The target is the DUF402 domain-containing protein from Georgenia yuyongxinii.

Target sequence: MNLTSEVRHPGGYAHWQGTTYEATGARGLVRLIASQEDSPGPQWHRGLDRRGHTEYTLIVPLADVDWWIHVSVDATWEGLDFQLMRLESDGLVSGYLDDRGLTSAHDVTAEQQGGWLKRVDRGEVHLGVPLECLANLRETVTDSKASALQDR

Starting nanobody, numbered sequentially along the chain: QVQLVESGGGLVQTGGSLRLSCAASGRITSIFLFGWFRQAPGKEREFVSSIMWGGDLTFYANSVKGRFTISRDNAKNTVYLQMNSLKAEDTAVYYCAAVKVTTVSYNVPDDYDYWGQGTQVTVSS

A model of the two together, with the target as the first chain:
């Protein structure tokens, strides 16, 4: 099963002028992101993403987007709560693992599954594993435009 | 208060097509998502597809992707499910559902507040 065909990549999305883009934002403004080779138009700023791929950005008023949502993906891994953050190019998915109940046996399990488990600063635990190793996969959608308008 | 009424179910042969309709009435202007769910005998209700009422954003279960298409007609307050290339495993009662809250696990039945009565789809031979 391919996450790009069943589960949207976690993050923000907005629909602007007939097209859906990845999106982030602050009150009143939405930053549209197009990860593609060709510019969507002359107003777009060309740059590179964290992996060196071409990316275009454009900032538009919140009022100009038709809708703006956030997608989050949660699951469990070996009985621990997992928040999926990224689809990796190597076929793994990665994200944050709840550390309540975490033991050194989990590090071994992650490696046996072809993945990895890392403990980082401030007590965060990151996990990368094949998608088929996750259970109870759940996608949640939040209306980011409605939330931003409520602050008025 | 939202009322949902499904129609368009029936008996169809494997490989055939059906189009389901969900007519919505009442206070529907604040609906966030409409969804289609189905329940086969002896099984839990399972997610089929959902659509944002205010936009073109759609979601599909992996088992129906490429075969089913959800759509809406805001002027008629109606959501549709076009079902093509039907298989025996698509046999179920199909339910339309809706939710107003703006943070939803779109594929979880308990997250939807309004439900129709269901329409039977039977795929044979």
């Amino acid at each position: 099963m391919n996450l790009t065909s069943e589960v949207r990549h976690p993050g923000g999305y907005a629909h602007w002028q007939g097209t859906t883009y990845e999106a982030t934002g602050a009150r009143g403004l939405v930053r549209l992101i197009a990860s593609q080779e060709d510019s969507p138009g002359p107003q777009w700023h060309r740059g590179l993403d964290r992996r060196g791929h071409t990316e275009y950005t454009l900032i538009v008023p919140l009022a100009d987007v038709d809708w703006w949502i956030h997608v989050s993906v949660d699951a469990t891994w070996e009985g621990l709560d997992f928040q999926l953050m990224r689809l990796e190019s190597d076929g793994l998915v990665s994200g944050y693992l709840d550390d309540r109940g975490l033991t050194s046996a989990h590090d071994v399990t992650a490696e046996q599954q072809g993945g990895w488990l890392k403990r980082v600063d401030r007590g965060e635990v990151h996990l990368g594993v094949p998608l088929e190793c996750l259970a109870n996969l759940r996608e949640t959608v939040t209306d980011s435009k409605a939330s931003a308008l409520q602050d008025r | 208060q939202v009322q949902l009424v499904e129609s368009g179910g029936g008996l169809v042969q494997t490989g055939g097509s059906l189009r389901l309709s969900c007519a919505a009435s009442g206070r529907i202007t604040s609906i966030f998502l409409f969804g289609w769910f189905r329940q086969a005998p002896g099984k839990e209700r399972e997610f089929v597809s959902s659509i944002m009422w205010g936009g073109d954003l759609t979601f599909y279960a992996n088992s129906v992707k490429g075969r089913f298409t959800i759509s809406r007609d805001n002027a008629k307050n109606t959501v549709y499910l076009q079902m093509n290339s039907l298989k025996a495993e698509d046999t179920a009662v199909y339910y339309c559902a809706a939710v107003k809250v703006t943070t939803v696990s779109y594929n979880v039945p308990d997250d939807y507040d309004y439900w129709g009565q269901g329409t039977q789809v039977t795929v044979s031979s």

Every structure and binding outcome here comes from a computed prediction, not a measurement.

According to the prediction, the F32Y and D113A variant bound better than the starting nanobody. In CDR1, F32 had rested against target V141 and D143, whereas Y32 touched only D143, whose carboxylate may suit a more polar ring. Position 113 made no steady contact either way. The pose shifted, and binder N107 gained a hydrogen bond to the backbone of target L137. Both mutations carried forward as the current lead.

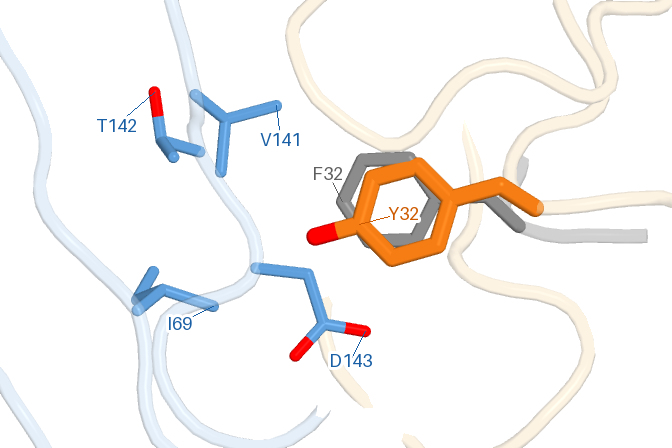
F32Y near target V141 and D143, with the old side chain gray, the new one orange and target residues blue. Dashes in these pictures mark polar contacts in a single prediction; only those that persist from model to model count as bonds in the text.

Introducing D56H and T102V decreased predicted affinity. In CDR2, H56 leaned on target W67, which D56 had only grazed, but binder M52 lost its hold there. In CDR3, V102 kept the backbone hydrogen bond to target D143 but packed against A146 and S147 instead, perhaps because a greasy side chain is a poor partner for an acid.

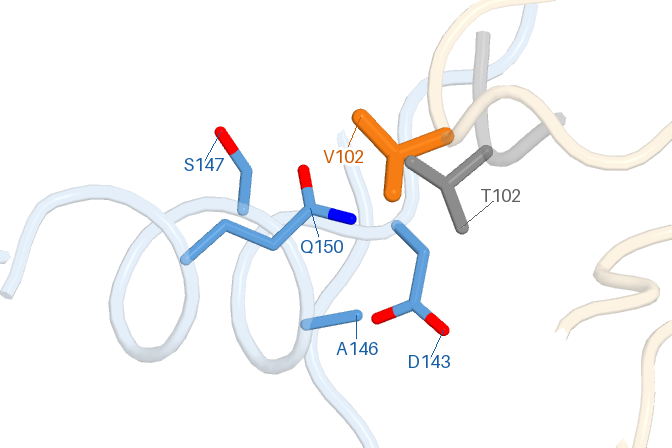
T102V among target D143, A146, S147 and Q150.

Incorporating F59Y and N107H was expected to reduce affinity sharply, and no reliable complex emerged. In the lead, F59 touched target T4, while N107 hydrogen-bonded to the backbone of target L137 and E139. A histidine ring may not reproduce that small amide's geometry, though the added hydroxyl at 59 could also be responsible.

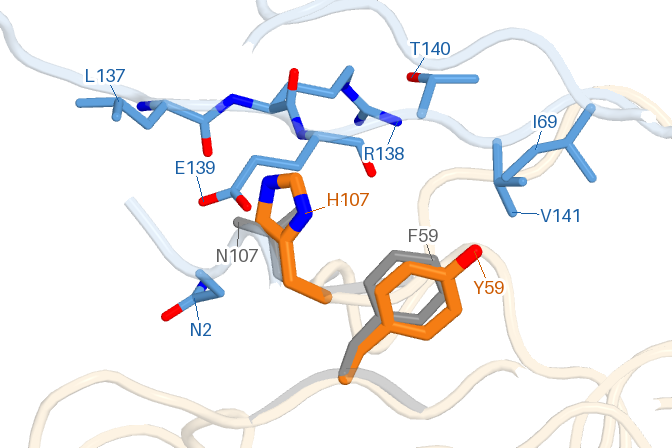
F59Y and N107H laid onto the earlier pose, near target I69 and L137 through V141.

With Y32D and L57F, the modelled interaction was badly undermined. The larger F57 in CDR2 kept leucine's contacts with target W67 and I69 and reached R8, Y13, T20 and V71, but the pose moved. D32 lost touch with target D143, plausibly through charge repulsion, and binder T102 stopped packing there too.

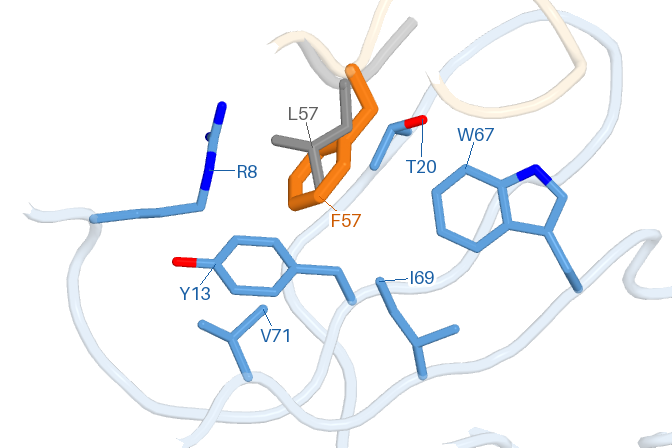
L57F with target R8, Y13, T20, W67, I69 and V71, the old binder laid onto the new pose.

For L33I and M52F, predicted binding went steeply downward. I33 settled against target V141, which leucine had only brushed, and F52 extended methionine's contact with target W67 to I69. Again the pose shifted, and binder Y32 and T102 no longer packed against target D143. The new hydrophobic contacts may have come at the expense of the overall fit.

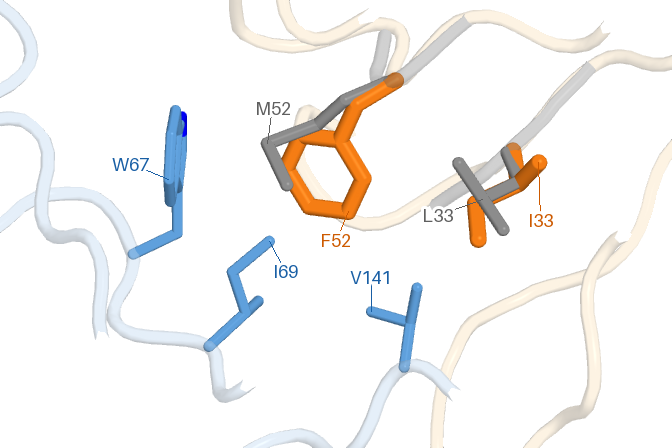
M52F and L33I near target W67, I69 and V141, the old binder laid onto the new pose.

The Y32L, F59Y and Y106R variant was predicted to bind far worse than the current lead, with no dependable pose. In CDR3, Y106 had hydrogen-bonded to target E139 and lain against E139 and V141. Arginine might seem a natural partner for glutamate, but it lacks that flat ring. The other mutations also altered contacting residues, so the cause remained open.

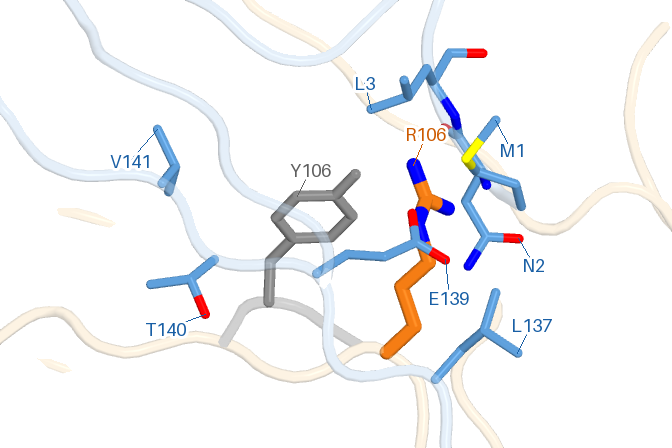
Y106R laid onto the earlier pose, near target E139, T140 and V141.

Introducing S30D and V108N greatly lowered computed affinity. Position 30 had no steady contact before or after. V108 had packed against target R138, which the polar N108 hardly reached. Nearby, binder S105 traded its hydrogen bonds with target R138 and T140 for one to the E139 backbone, and binder Y106 lost its backbone pairing. Valine may help seat this stretch of CDR3.

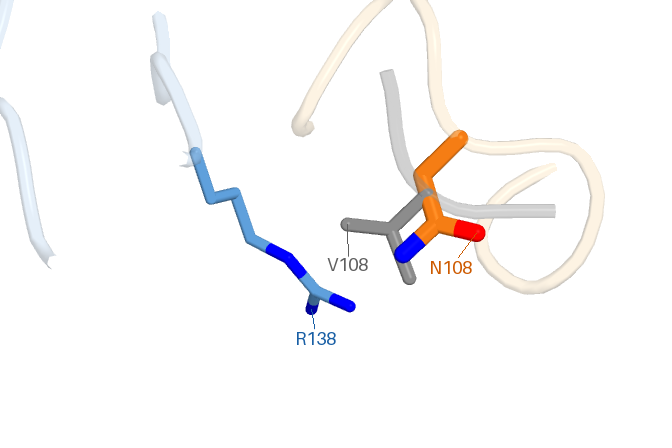
V108N beside target R138.

Incorporating Y32Q, F59Q and V108D cut expected affinity drastically and left no trustworthy pose. Side chains that had packed against target D143, T4 and R138, respectively, all became more polar. Any attraction between D108 and the target's arginine was apparently not enough to compensate.

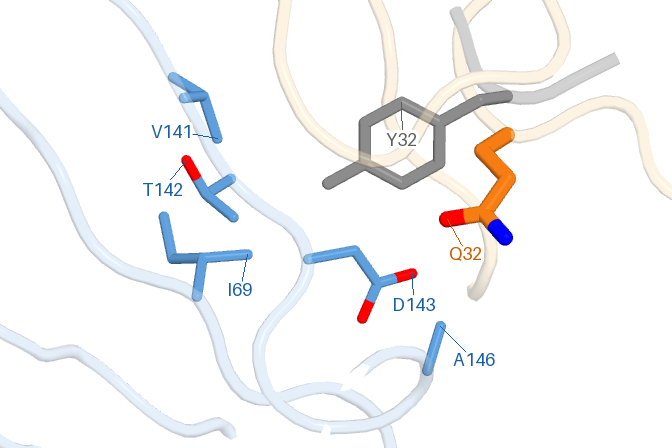
Y32Q with target I69, V141, T142, D143 and A146.

I31S and V101I severely weakened the modelled interaction, again without a credible complex. Neither original residue touched the target steadily, so the contacts did not explain this. An effect on the shapes of CDR1 and CDR3 was one possibility.

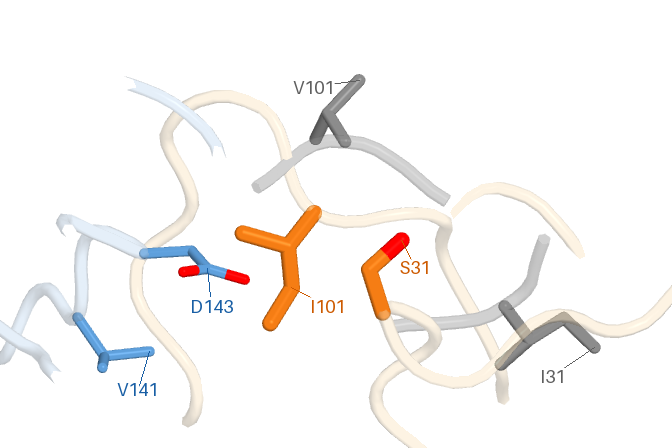
V101I and I31S laid onto the earlier pose, near target V141 and D143.

With T58Y and T102R, predicted binding moved upward. R102 preserved threonine's backbone hydrogen bond and packing with target D143 and added a salt bridge, a plausible source of the gain. T58 had skimmed target T4, and Y58 made no steady contact, but nearby binder D56 gained backbone hydrogen bonds with target D66 and W67. This variant became the current lead.

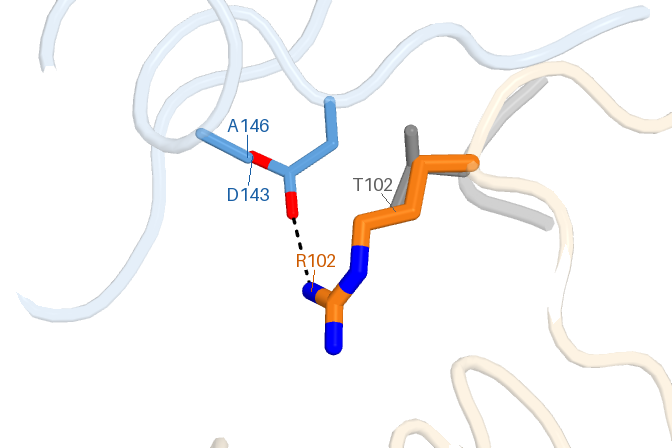
T102R beside target D143 and A146.

According to the prediction, the V99T, V101P and D111E variant bound better than the current lead. Positions 99 and 101 in CDR3 still made no steady contact, and E111 kept aspartate's salt bridge to target R138. Binder D56 even ended up near the like-charged target D66. The contacts offered no clear explanation, though proline may have stiffened the loop. All three mutations carried forward.

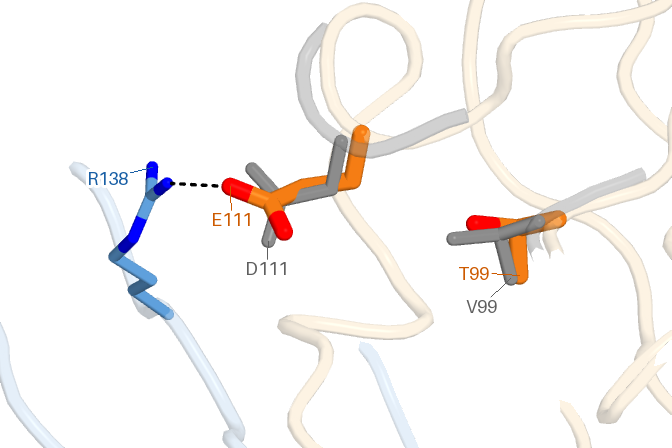
D111E and V99T with target R138.

Introducing L57I and N107T decreased predicted affinity considerably. I57 still packed against target W67 and I69, but its neighbor D56 lost the backbone bonds to target D66 and W67. T107 merely touched target E139, without asparagine's hydrogen bonds to the L137 and E139 backbone. Even these modest swaps seemed to disturb both loops' anchoring.

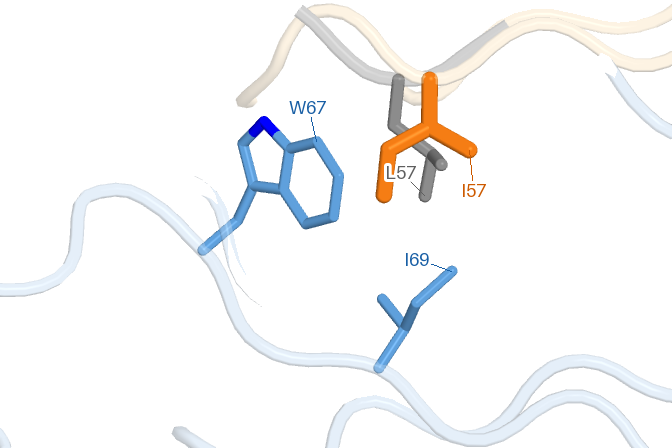
L57I against target W67 and I69.

Incorporating Y32F and S105T reduced expected affinity. F32 regained contact with target V141. T105 kept serine's hydrogen bond to target T140 but lost its grip on R138. The pose shifted, and binder Y106 and N107 lost their bonds to the target backbone, suggesting little room for an extra methyl at 105.

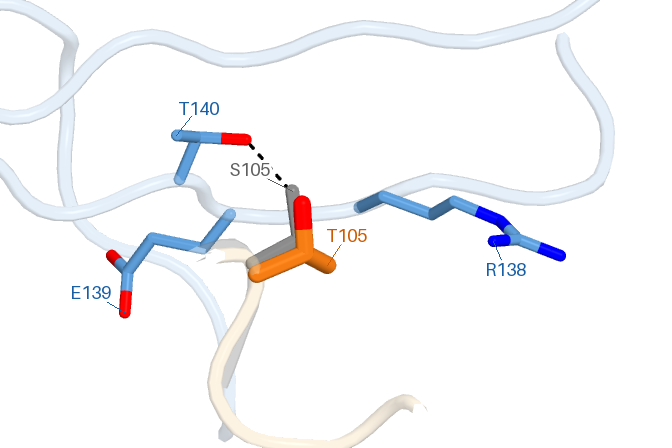
S105T beside target R138, E139 and T140.

With G55I, S105V and Y106R, the modelled interaction was heavily undermined, and no convincing pose remained. Isoleucine added bulk where glycine had just skirted target D66 and W67. Valine removed the hydroxyl that bonded to target R138 and T140, and arginine replaced the ring lying on target E139 and V141. Any of these could have mattered.

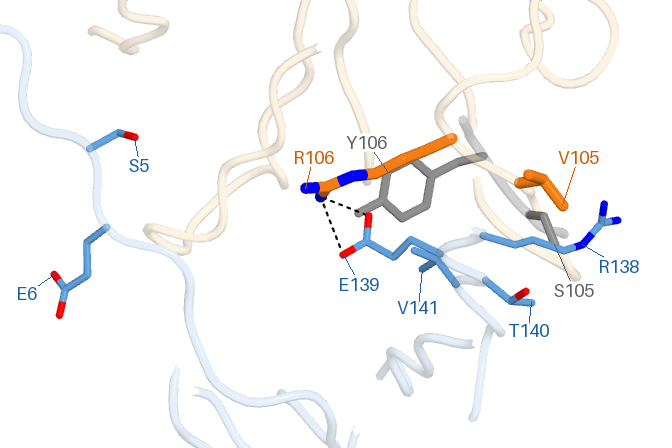
Y106R and S105V laid onto the earlier pose, near target R138 through V141.

For Y32F, R102T and V108N, predicted binding headed downward. F32 touched target V141 as well as D143, while T102 kept the backbone bond to D143 but gave up the salt bridge. N108 lost contact with target R138, and binder S105 let go of R138 and T140, just as in the earlier variant containing V108N.

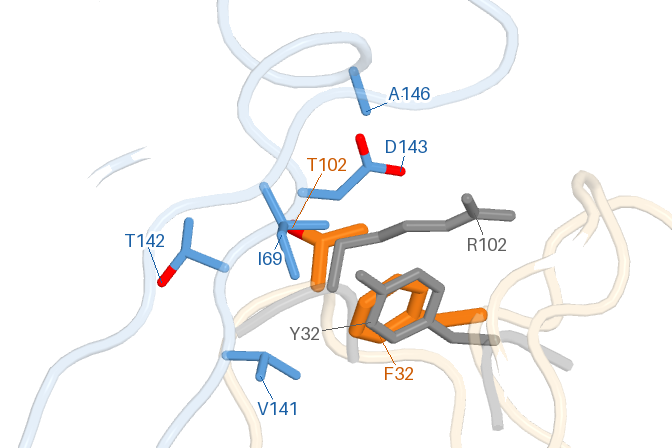
R102T and Y32F near target V141, T142, D143 and A146.

The S105K and Y106E variant was computed to bind much worse than the current lead, and it yielded no reliable complex. Lysine put a positive charge where serine had met target R138, and glutamate put a negative one where tyrosine had met target E139. Repulsion at either site was a reasonable suspect.

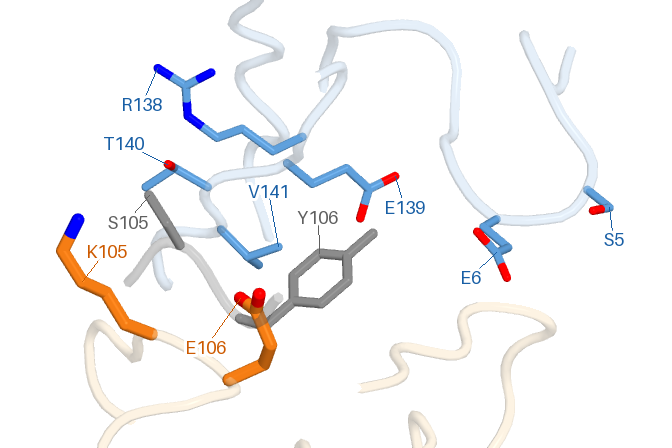
Y106E and S105K laid onto the earlier pose, near target R138 through V141.

Introducing D56Y and V108Y lowered predicted affinity by a wide margin. Y56 removed the charge beside target D66 and packed against H15, D66 and W67, but lost aspartate's backbone bonds. Y108 stayed against target R138 and hydrogen-bonded to the L137 backbone, while binder Y106 and N107 lost their bonds to the target backbone. The large rings may have displaced better interactions than they supplied.

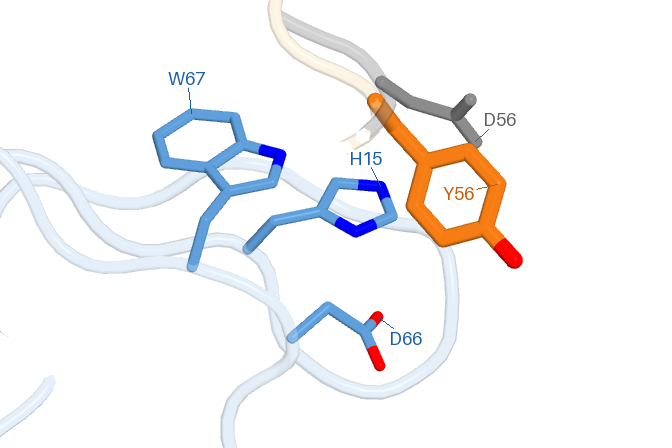
D56Y with target H15, D66 and W67.

The best design overall carried F32Y, T58Y, V99T, V101P, T102R, D111E and D113A. It had a confidently modelled interface and was predicted to bind far better than the starting nanobody.

Final sequence: QVQLVESGGGLVQTGGSLRLSCAASGRITSIYLFGWFRQAPGKEREFVSSIMWGGDLYFYANSVKGRFTISRDNAKNTVYLQMNSLKAEDTAVYYCAATKPRTVSYNVPDEYAYWGQGTQVTVSS

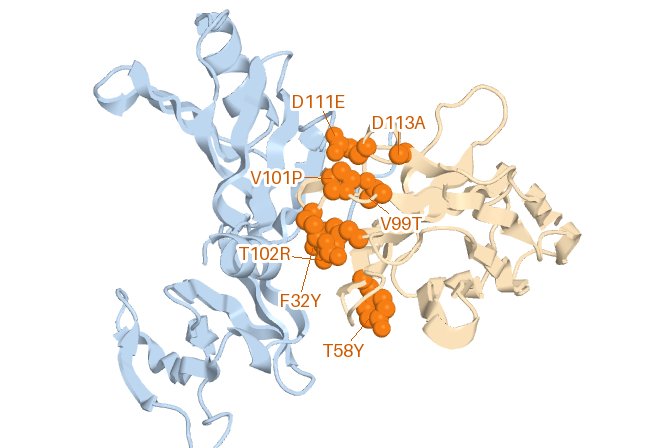
The final complex, with the target pale blue, the binder pale orange and side chains that differ from the start as orange spheres.

The predictions favor a CDR3 that runs along the target's L137 to D143 stretch, with backbone hydrogen bonds from binder positions 102, 104 and 106 to D143, V141 and E139. Side chains reinforce that pairing: arginine at 102 for target D143, a small hydroxyl at 105 for R138 and T140, tyrosine at 106 for E139 and V141, and asparagine at 107 for the target backbone. Target R138 is also met by a compact hydrophobic residue at 108 and an acid at 111.

Outside CDR3, the favored arrangement has binder Y32 on target D143, F59 on V141, M52 and L57 on the W67 and I69 patch, and D56 bonding through its backbone to D66 and W67. Mutations always came in groups, so these individual preferences are inferences. The predictions argue against bulkier rings at 52, 56, 57 or 108, polar replacements for V108, and changes at 105 through 107, since extra packing repeatedly failed to make up for a disturbed CDR3.